# Reading a minibinder interface on an anti-sigma factor antagonist

The surface in question is a patch of leucine, isoleucine and valine side chains on neighboring helices, bordered by loops and charged residues. It belongs to an anti-sigma factor antagonist from Gammaproteobacteria, possibly one domain of the full protein. A 69-residue minibinder covers it, mainly with its third helix.

Target sequence: MKPMMYTLNNWQVVTLTGELDALFVSEHRDVFETLAVRESSVLADLSEVHFIDSSGIGALVFLYKRLKAKNYDLALICDNGQPRELLKLLHIDNTLHCYSSLKEFIMANNE

Starting binder: MRREIAEILKKEARKHFEPGEEKKKKRFDELADEYANTKDPKEAYRLYRMLKQMVILLKLRPYIQSLLN

In silico complex, binder last:
Amino acid sequence: MKPMMYTLNNWQVVTLTGELDALFVSEHRDVFETLAVRESSVLADLSEVHFIDSSGIGALVFLYKRLKAKNYDLALICDNGQPRELLKLLHIDNTLHCYSSLKEFIMANNE
Amino acid sequence: MRREIAEILKKEARKHFEPGEEKKKKRFDELADEYANTKDPKEAYRLYRMLKQMVILLKLRPYIQSLLN
């Protein structure tokens, strides 16, 4: 329910759950703002997210742009389900690094 | 009724697929057919929401791509 945040290998990890929609974005605006102003690349873990709408996509795109403006990246964990279908449909996986698991992220970002 | 809705959703989505996206189009059509055929109301609602967002985001895709560049 509440996003969990922790640091891993100089990345800020945020774990999102449930439905990433307009209500979720509104209820957790402070989390998205904290991530956007932090001096760190961000890994958004969507593995427990079952639905994303256009507001959720917008929130991720906005976060990405704010991080890139400061030379930080946004990466995603997204393995299956509706979120994976949307990321592929929108070609977001061509611009953002998408991993199937936290393990895959760790292996790719050794240390 | 769901069959009619499924065909409308396919028609709308087709307006926004590009040449070369046959796998994505086929995937959309499969989900729409599942929506039309399922007997479980909870599954039908889930599929409808998914298909609806796919159509909305297909329409927005050029804009989203411009923001990512």
């Amino acid at each position: 329910m509440k996003p969990m945040m922790y640091t891993l290998n100089n990345w800020q990890v945020v774990t999102l759950t449930g439905e990433l929609d307009a209500l979720f974005v509104s209820e957790h605006r402070d989390v998205f703002e904290t991530l956007a102003v932090r001096e760190s690349s961000v890994l958004a873990d969507l593995s427990e997210v079952h639905f994303i709408d256009s507001s959720g996509i917008g929130a991720l795109v906005f976060l990405y742009k704010r991080l890139k403006a400061k030379n930080y990246d946004l990466a995603l964990i997204c393995d299956n389900g509706q979120p994976r279908e949307l990321l592929k449909l929108l070609h977001i996986d061509n611009t953002l690094h998408c991993y199937s698991s936290l393990k895959e992220f760790i292996m790719a970002n050794n240390e | 009724m769901r069959r009619e809705i499924a065909e409308i959703l396919k028609k709308e989505a087709r307006k926004h697929f590009e040449p070369g996206e046959e796998k994505k189009k086929k995937r959309f059509d499969e989900l729409a057919d599942e929506y039309a055929n399922t007997k479980d109301p909870k599954e039908a609602y889930r599929l409808y929401r998914m298909l609806k967002q796919m159509v909305i985001l297909l329409k927005l895709r050029p804009y989203i791509q411009s923001l990512l560049n």

Every structure and binding effect described here is computed by a predictive model, not measured. Each variant is built on, and compared with, the best design so far, called the incumbent. All mutations are in the binder.

## Variant 1: Positions 49 and 61

Changing R to H at position 49 and R to F at position 61 is predicted to destabilize the complex severely. Both sit on helix 3. In the incumbent, binder R49 forms a salt bridge with target E19 and lies against F51, while binder R61 hydrogen bonds to the backbone of target L89 and rests on L90. The model cannot place the variant reliably, so its contacts are unknown.

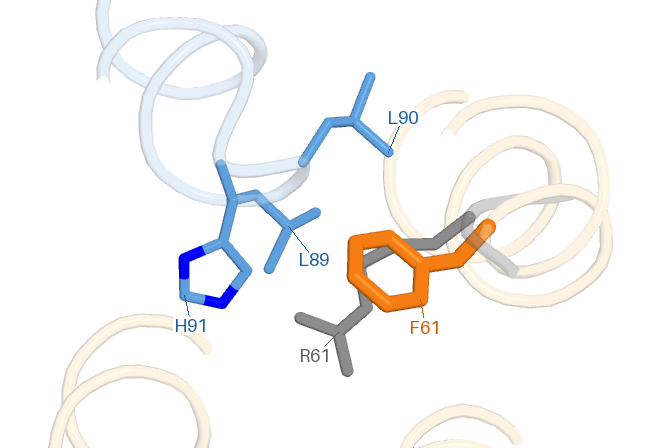
R to F at binder position 61 near target L89, L90 and H91, with the old side chain gray, the new one orange and target residues blue. These views use one predicted model apiece and draw its polar contacts as dashes; the text counts only contacts that most of the models share.

## Variant 2: Positions 27 and 49

With R to I at position 27 and R to A at position 49, the design is a much poorer predicted binder. R27, on binder helix 2, normally pairs with target E85, which isoleucine only grazes. Alanine gives up the bridge to target E19 and hardly reaches F51. Removing positive charges from beside these glutamates is a plausible cause.

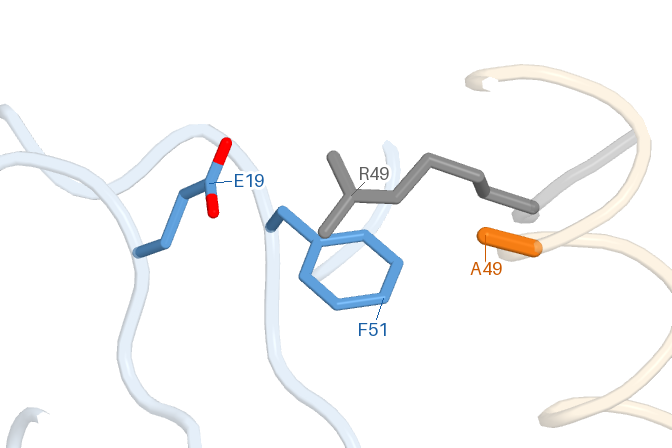
R to A at binder position 49, with target E19 and F51.

## Variant 3: Positions 49 and 60

This variant pairs R to F at position 49 with L to V at position 60, and it underperforms badly in silico. Phenylalanine still leans on target F51 but has no charge to offer E19. Binder L60 only brushed target S54, so the missing salt bridge is the likelier culprit.

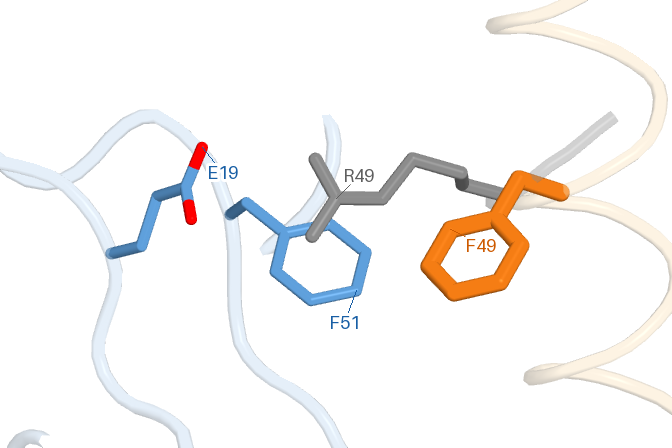
R to F at binder position 49, beside target E19 and F51.

## Variant 4: Positions 61 and 68

R to I at position 61, together with L to A at position 68, is far inferior by the score. No trustworthy binding arrangement emerges. Isoleucine cannot make arginine's side-chain hydrogen bond to the target L89 backbone, and alanine would probably leave a gap where binder L68 meets target V61, Y64 and T95.

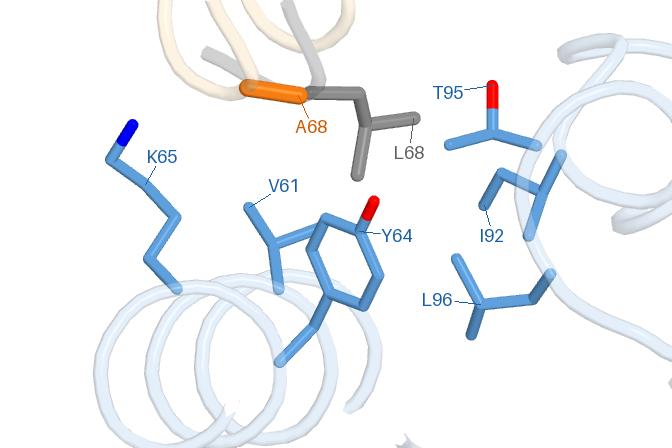
L to A at binder position 68, overlaid on the earlier design's pose, with target V61, Y64, K65, I92, T95 and L96.

## Variant 5: Positions 50 and 61

Mutating M to Y at position 50 and R to K at position 61 gives a poorer predicted binder. Binder M50, on helix 3, lies against target Q82 and E85. Tyrosine keeps the Q82 contact and hydrogen bonds to E85. Lysine stays on target L90 but loses the bond to the L89 backbone, hinting that positive charge alone does not replace arginine here.

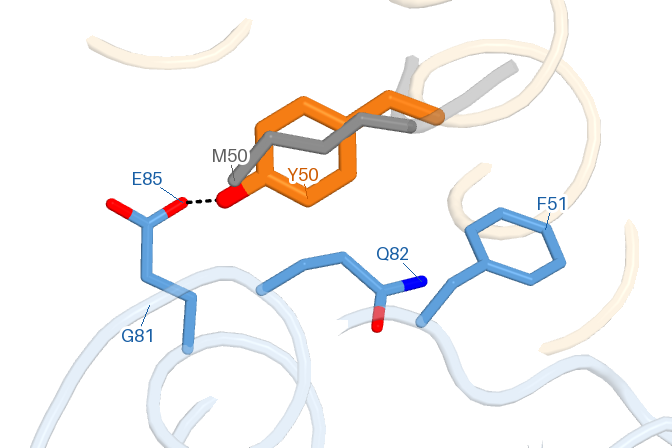
M to Y at binder position 50, among target F51, G81, Q82 and E85.

## Variant 6: Positions 24 and 68

Here K to Q at position 24 joins L to V at position 68, and the pair is predicted to stabilize the complex. On helix 2, binder K24 hydrogen bonded to target H91 and the K88 backbone, whereas glutamine has no lasting partner. Valine keeps leucine's contacts with target V61, Y64 and T95 and adds I92.

The compact, branched side chain may fit this hydrophobic corner better, though the mutations are not tested separately. Both carry forward into the new incumbent.

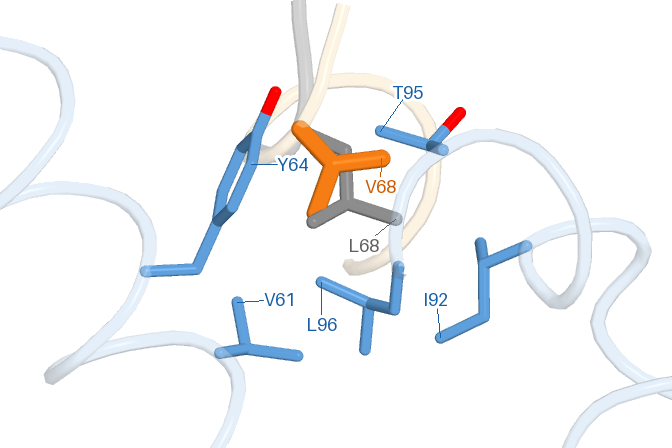
L to V at binder position 68, with target V61, Y64, I92, T95 and L96.

## Variant 7: Positions 21 and 49

A variant carrying E to T at position 21 and R to K at position 49 underperforms by a wide margin in silico. Binder E21, in a loop, hydrogen bonds to target H91, and threonine drops that link. Lysine preserves both the E19 salt bridge and the F51 contact on the target, yet elsewhere binder R61 loses its bond to the target L89 backbone. Keeping the charge at position 49 does not protect this pair.

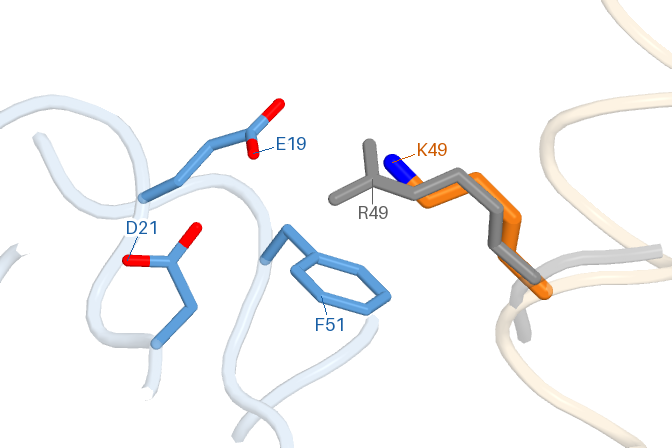
R to K at binder position 49, near target E19, D21 and F51.

## Variant 8: Positions 9 and 20

L to F at position 9 and G to V at position 20 leave predicted binding essentially unchanged. Neither site, on helix 1 and in a loop respectively, holds a consistent contact with the target before or after, which probably explains the tolerance. The incumbent stays.

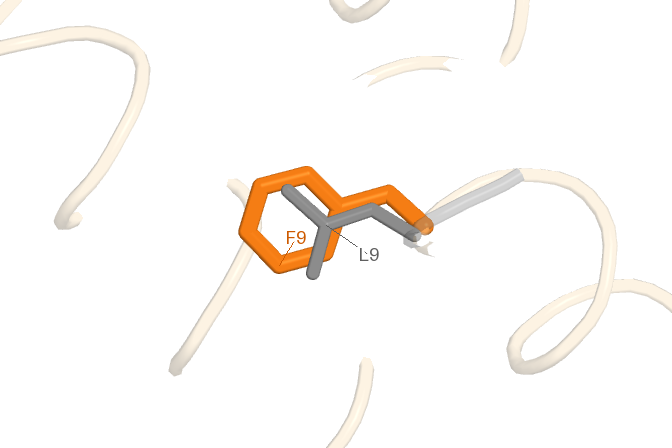
L to F at binder position 9, with no target residue near enough to draw.

## Variant 9: Positions 31 and 67

The combination of L to Y at position 31 and L to R at position 67 is inferior by the score. On helix 2, tyrosine turns a glancing contact with target E85 into a closer one with a hydrogen bond. Near the end of helix 3, arginine retains the backbone hydrogen bond to target K65 but loses leucine's packing against V61 and K65. That loss, or a positive charge beside a lysine, may outweigh the new bond.

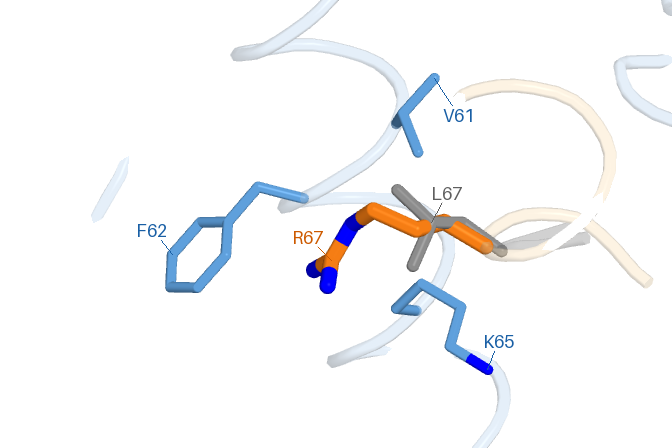
L to R at binder position 67, with target V61, F62 and K65.

## Variant 10: Positions 1 and 50

With M to G at position 1 and M to T at position 50, the design outperforms the incumbent in silico. The binder's first residue has no regular target contact in either form. Threonine keeps methionine's contact with target Q82 and lets go of E85.

A small polar residue may suit this polar rim, but the contacts do not explain the gain or show which mutation earns it. This becomes the incumbent, with both mutations kept.

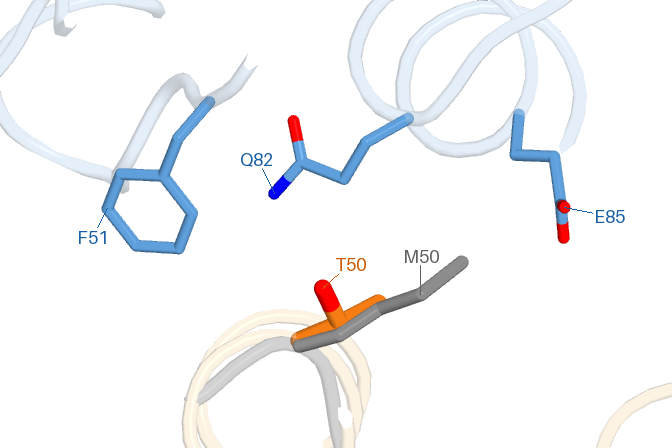
M to T at binder position 50, beside target F51, Q82 and E85.

## Variant 11: Positions 57 and 65

Introducing L to W at position 57 and Q to V at position 65 is predicted to destabilize the complex greatly. The model finds no dependable placement for this binder. In the incumbent, L57 on helix 3 nestles among target S54, I57, L86 and L90, where tryptophan may be too large. Valine also cannot reproduce the hydrogen bond from binder Q65 to the target L90 backbone.

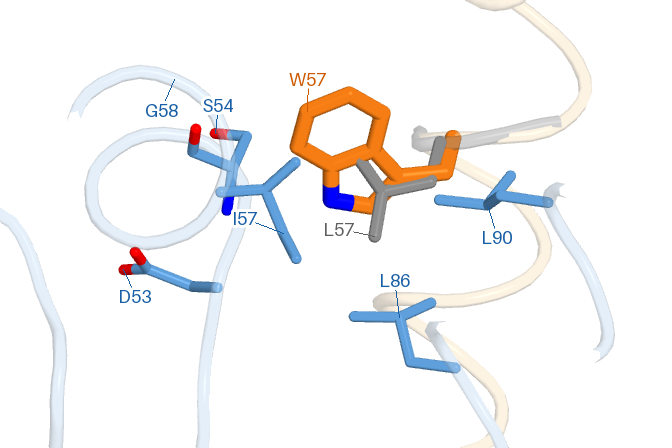
L to W at binder position 57, among target D53, S54, I57, G58, L86 and L90.

## Variant 12: Positions 54 and 65

M to Y at position 54 plus Q to I at position 65 makes a far poorer predicted binder. Tyrosine keeps methionine's contacts with target L86 and L89, reaches Q82 and hydrogen bonds to E85. Isoleucine touches target H91 but forfeits the L90 backbone bond, and binder V68 slips off target I92. The lost bond or added bulk may unsettle helix 3 despite the new contacts.

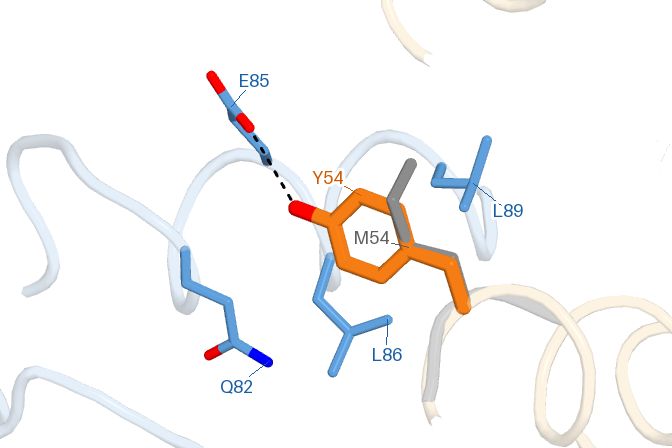
M to Y at binder position 54, with target Q82, E85, L86 and L89.

## Variant 13: Positions 21 and 61

When E to L at position 21 accompanies R to V at position 61, the result is greatly inferior by the score. Leucine touches target H91 without glutamate's hydrogen bond. In this incumbent, binder R61 bonds to target H91 as well as the L89 backbone, while valine merely skims L90. This edge of the target seems to favor polar partners.

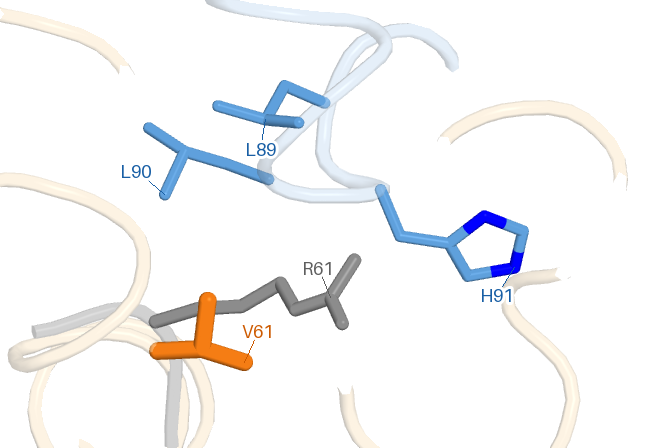
R to V at binder position 61, near target L89, L90 and H91.

## Variant 14: Positions 61 and 64

The design with R to Q at position 61 and I to M at position 64 underperforms in silico. Glutamine remains against target L90 but makes neither of arginine's hydrogen bonds. Methionine trades isoleucine's contact with target L90 for one with target V61. Binder Q24 picks up a bond to target H91, apparently too little to compensate.

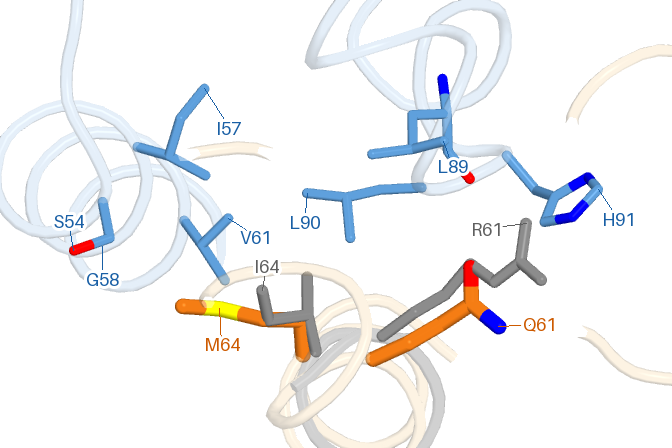
R to Q at binder position 61 and I to M at position 64, with target S54, I57, G58, V61, L89, L90 and H91.

## Variant 15: Positions 49 and 53

Together, R to L at position 49 and Q to S at position 53 are predicted to destabilize the complex sharply. Leucine touches target F51 but cannot pair with E19. Binder Q53, a helical turn away, spans target F51 and D53 and hydrogen bonds to the S54 backbone. Serine, probably too short, keeps only the D53 contact.

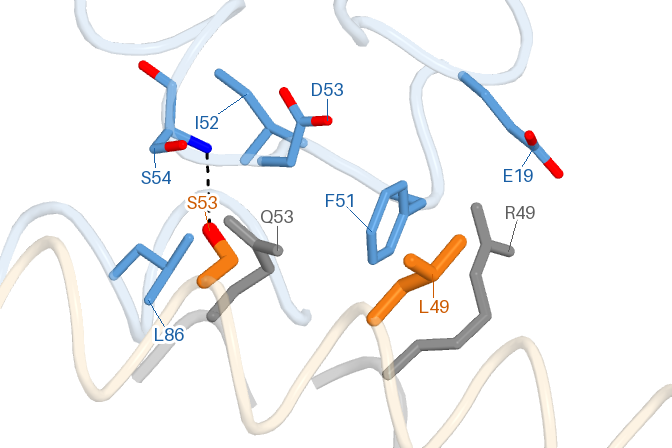
R to L at binder position 49 and Q to S at position 53, with target E19, F51, I52, D53, S54 and L86.

## Variant 16: Positions 17 and 53

F to Y at position 17 and Q to R at position 53 yield a much poorer predicted binder. Tyrosine loses the contact that binder F17 makes from its loop to target L89. Arginine reaches farther than glutamine, touching target L86 and bonding to Q82 and the I52 backbone, but abandons the S54 bond.

Meanwhile, binder E21, R27 and T50 lose their links to target H91, E85 and Q82, respectively. The new interactions appear to come at the expense of existing ones.

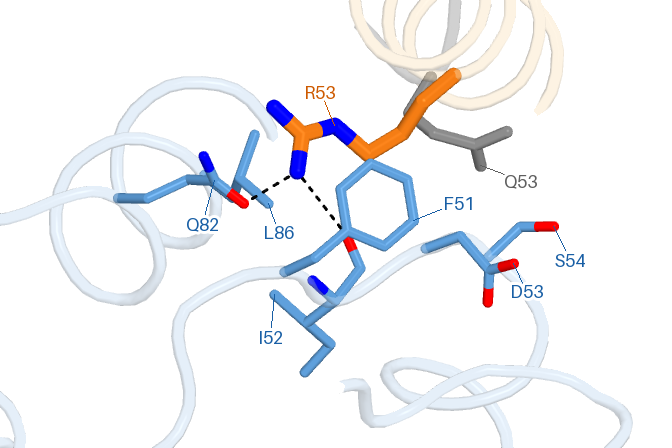
Q to R at binder position 53, among target F51, I52, D53, S54, Q82 and L86.

## Variant 17: Positions 21 and 27

Swapping E to S at position 21 and R to K at position 27 proves inferior by the score. Serine still hydrogen bonds to target H91, but lysine touches E85 without forming a salt bridge. Binder R61 also loses its bonds to target L89 and H91, so even these mild-looking mutations seem to disturb neighboring interactions.

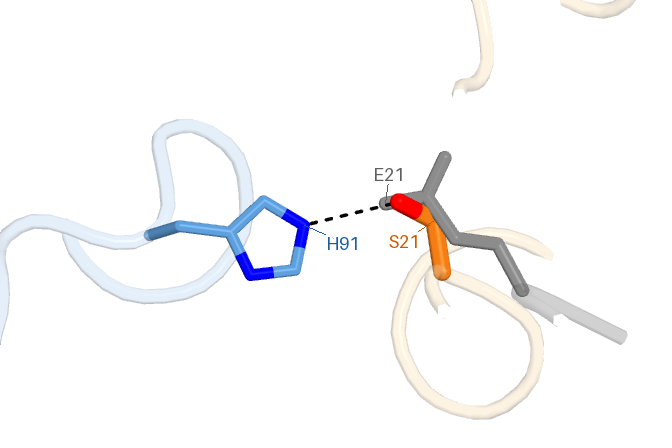
E to S at binder position 21, next to target H91.

## The final design

The best design overall is variant 10, a better predicted binder than the start, with a confidently modelled interface. It carries M to G at position 1, K to Q at position 24, M to T at position 50 and L to V at position 68.

Final binder: GRREIAEILKKEARKHFEPGEEKQKKRFDELADEYANTKDPKEAYRLYRTLKQMVILLKLRPYIQSLVN

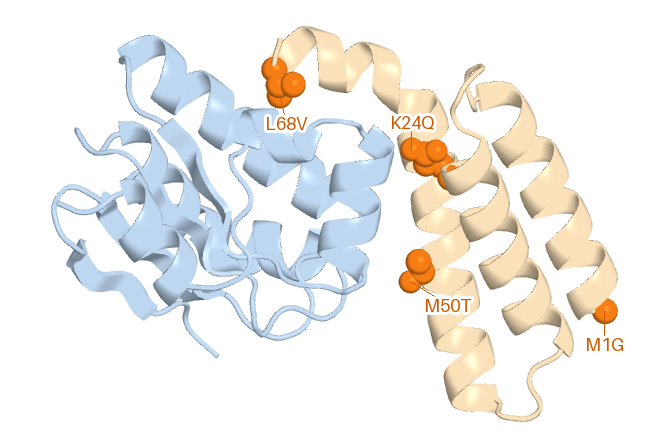
The whole final complex, with the target pale blue, the binder pale orange and side chains that differ from the start as orange spheres.

## What this target wants

The predictions favor a nonpolar face on binder helix 3, with M54, L57, L58 and I64 covering the patch around target I57, L86, L89 and L90. Binder F17 adds to it, while L67 and V68 cover the area around target V61. The best design has valine at position 68 and a small threonine at position 50.

Around that core, the predictions favor long polar side chains. Binder R49 and R27 pair with target E19 and E85, and binder E21 bonds to target H91. Binder Q53, R61 and Q65 bond to the target backbone at S54, L89 and L90, respectively. Every variant replacing one of these residues fares worse, even with lysine standing in for arginine, although paired mutations leave individual blame uncertain.

The modelled results argue against large aromatics at binder positions 54 and 57, nonpolar replacements for the hydrogen-bonding residues, and new contacts gained by sacrificing established ones.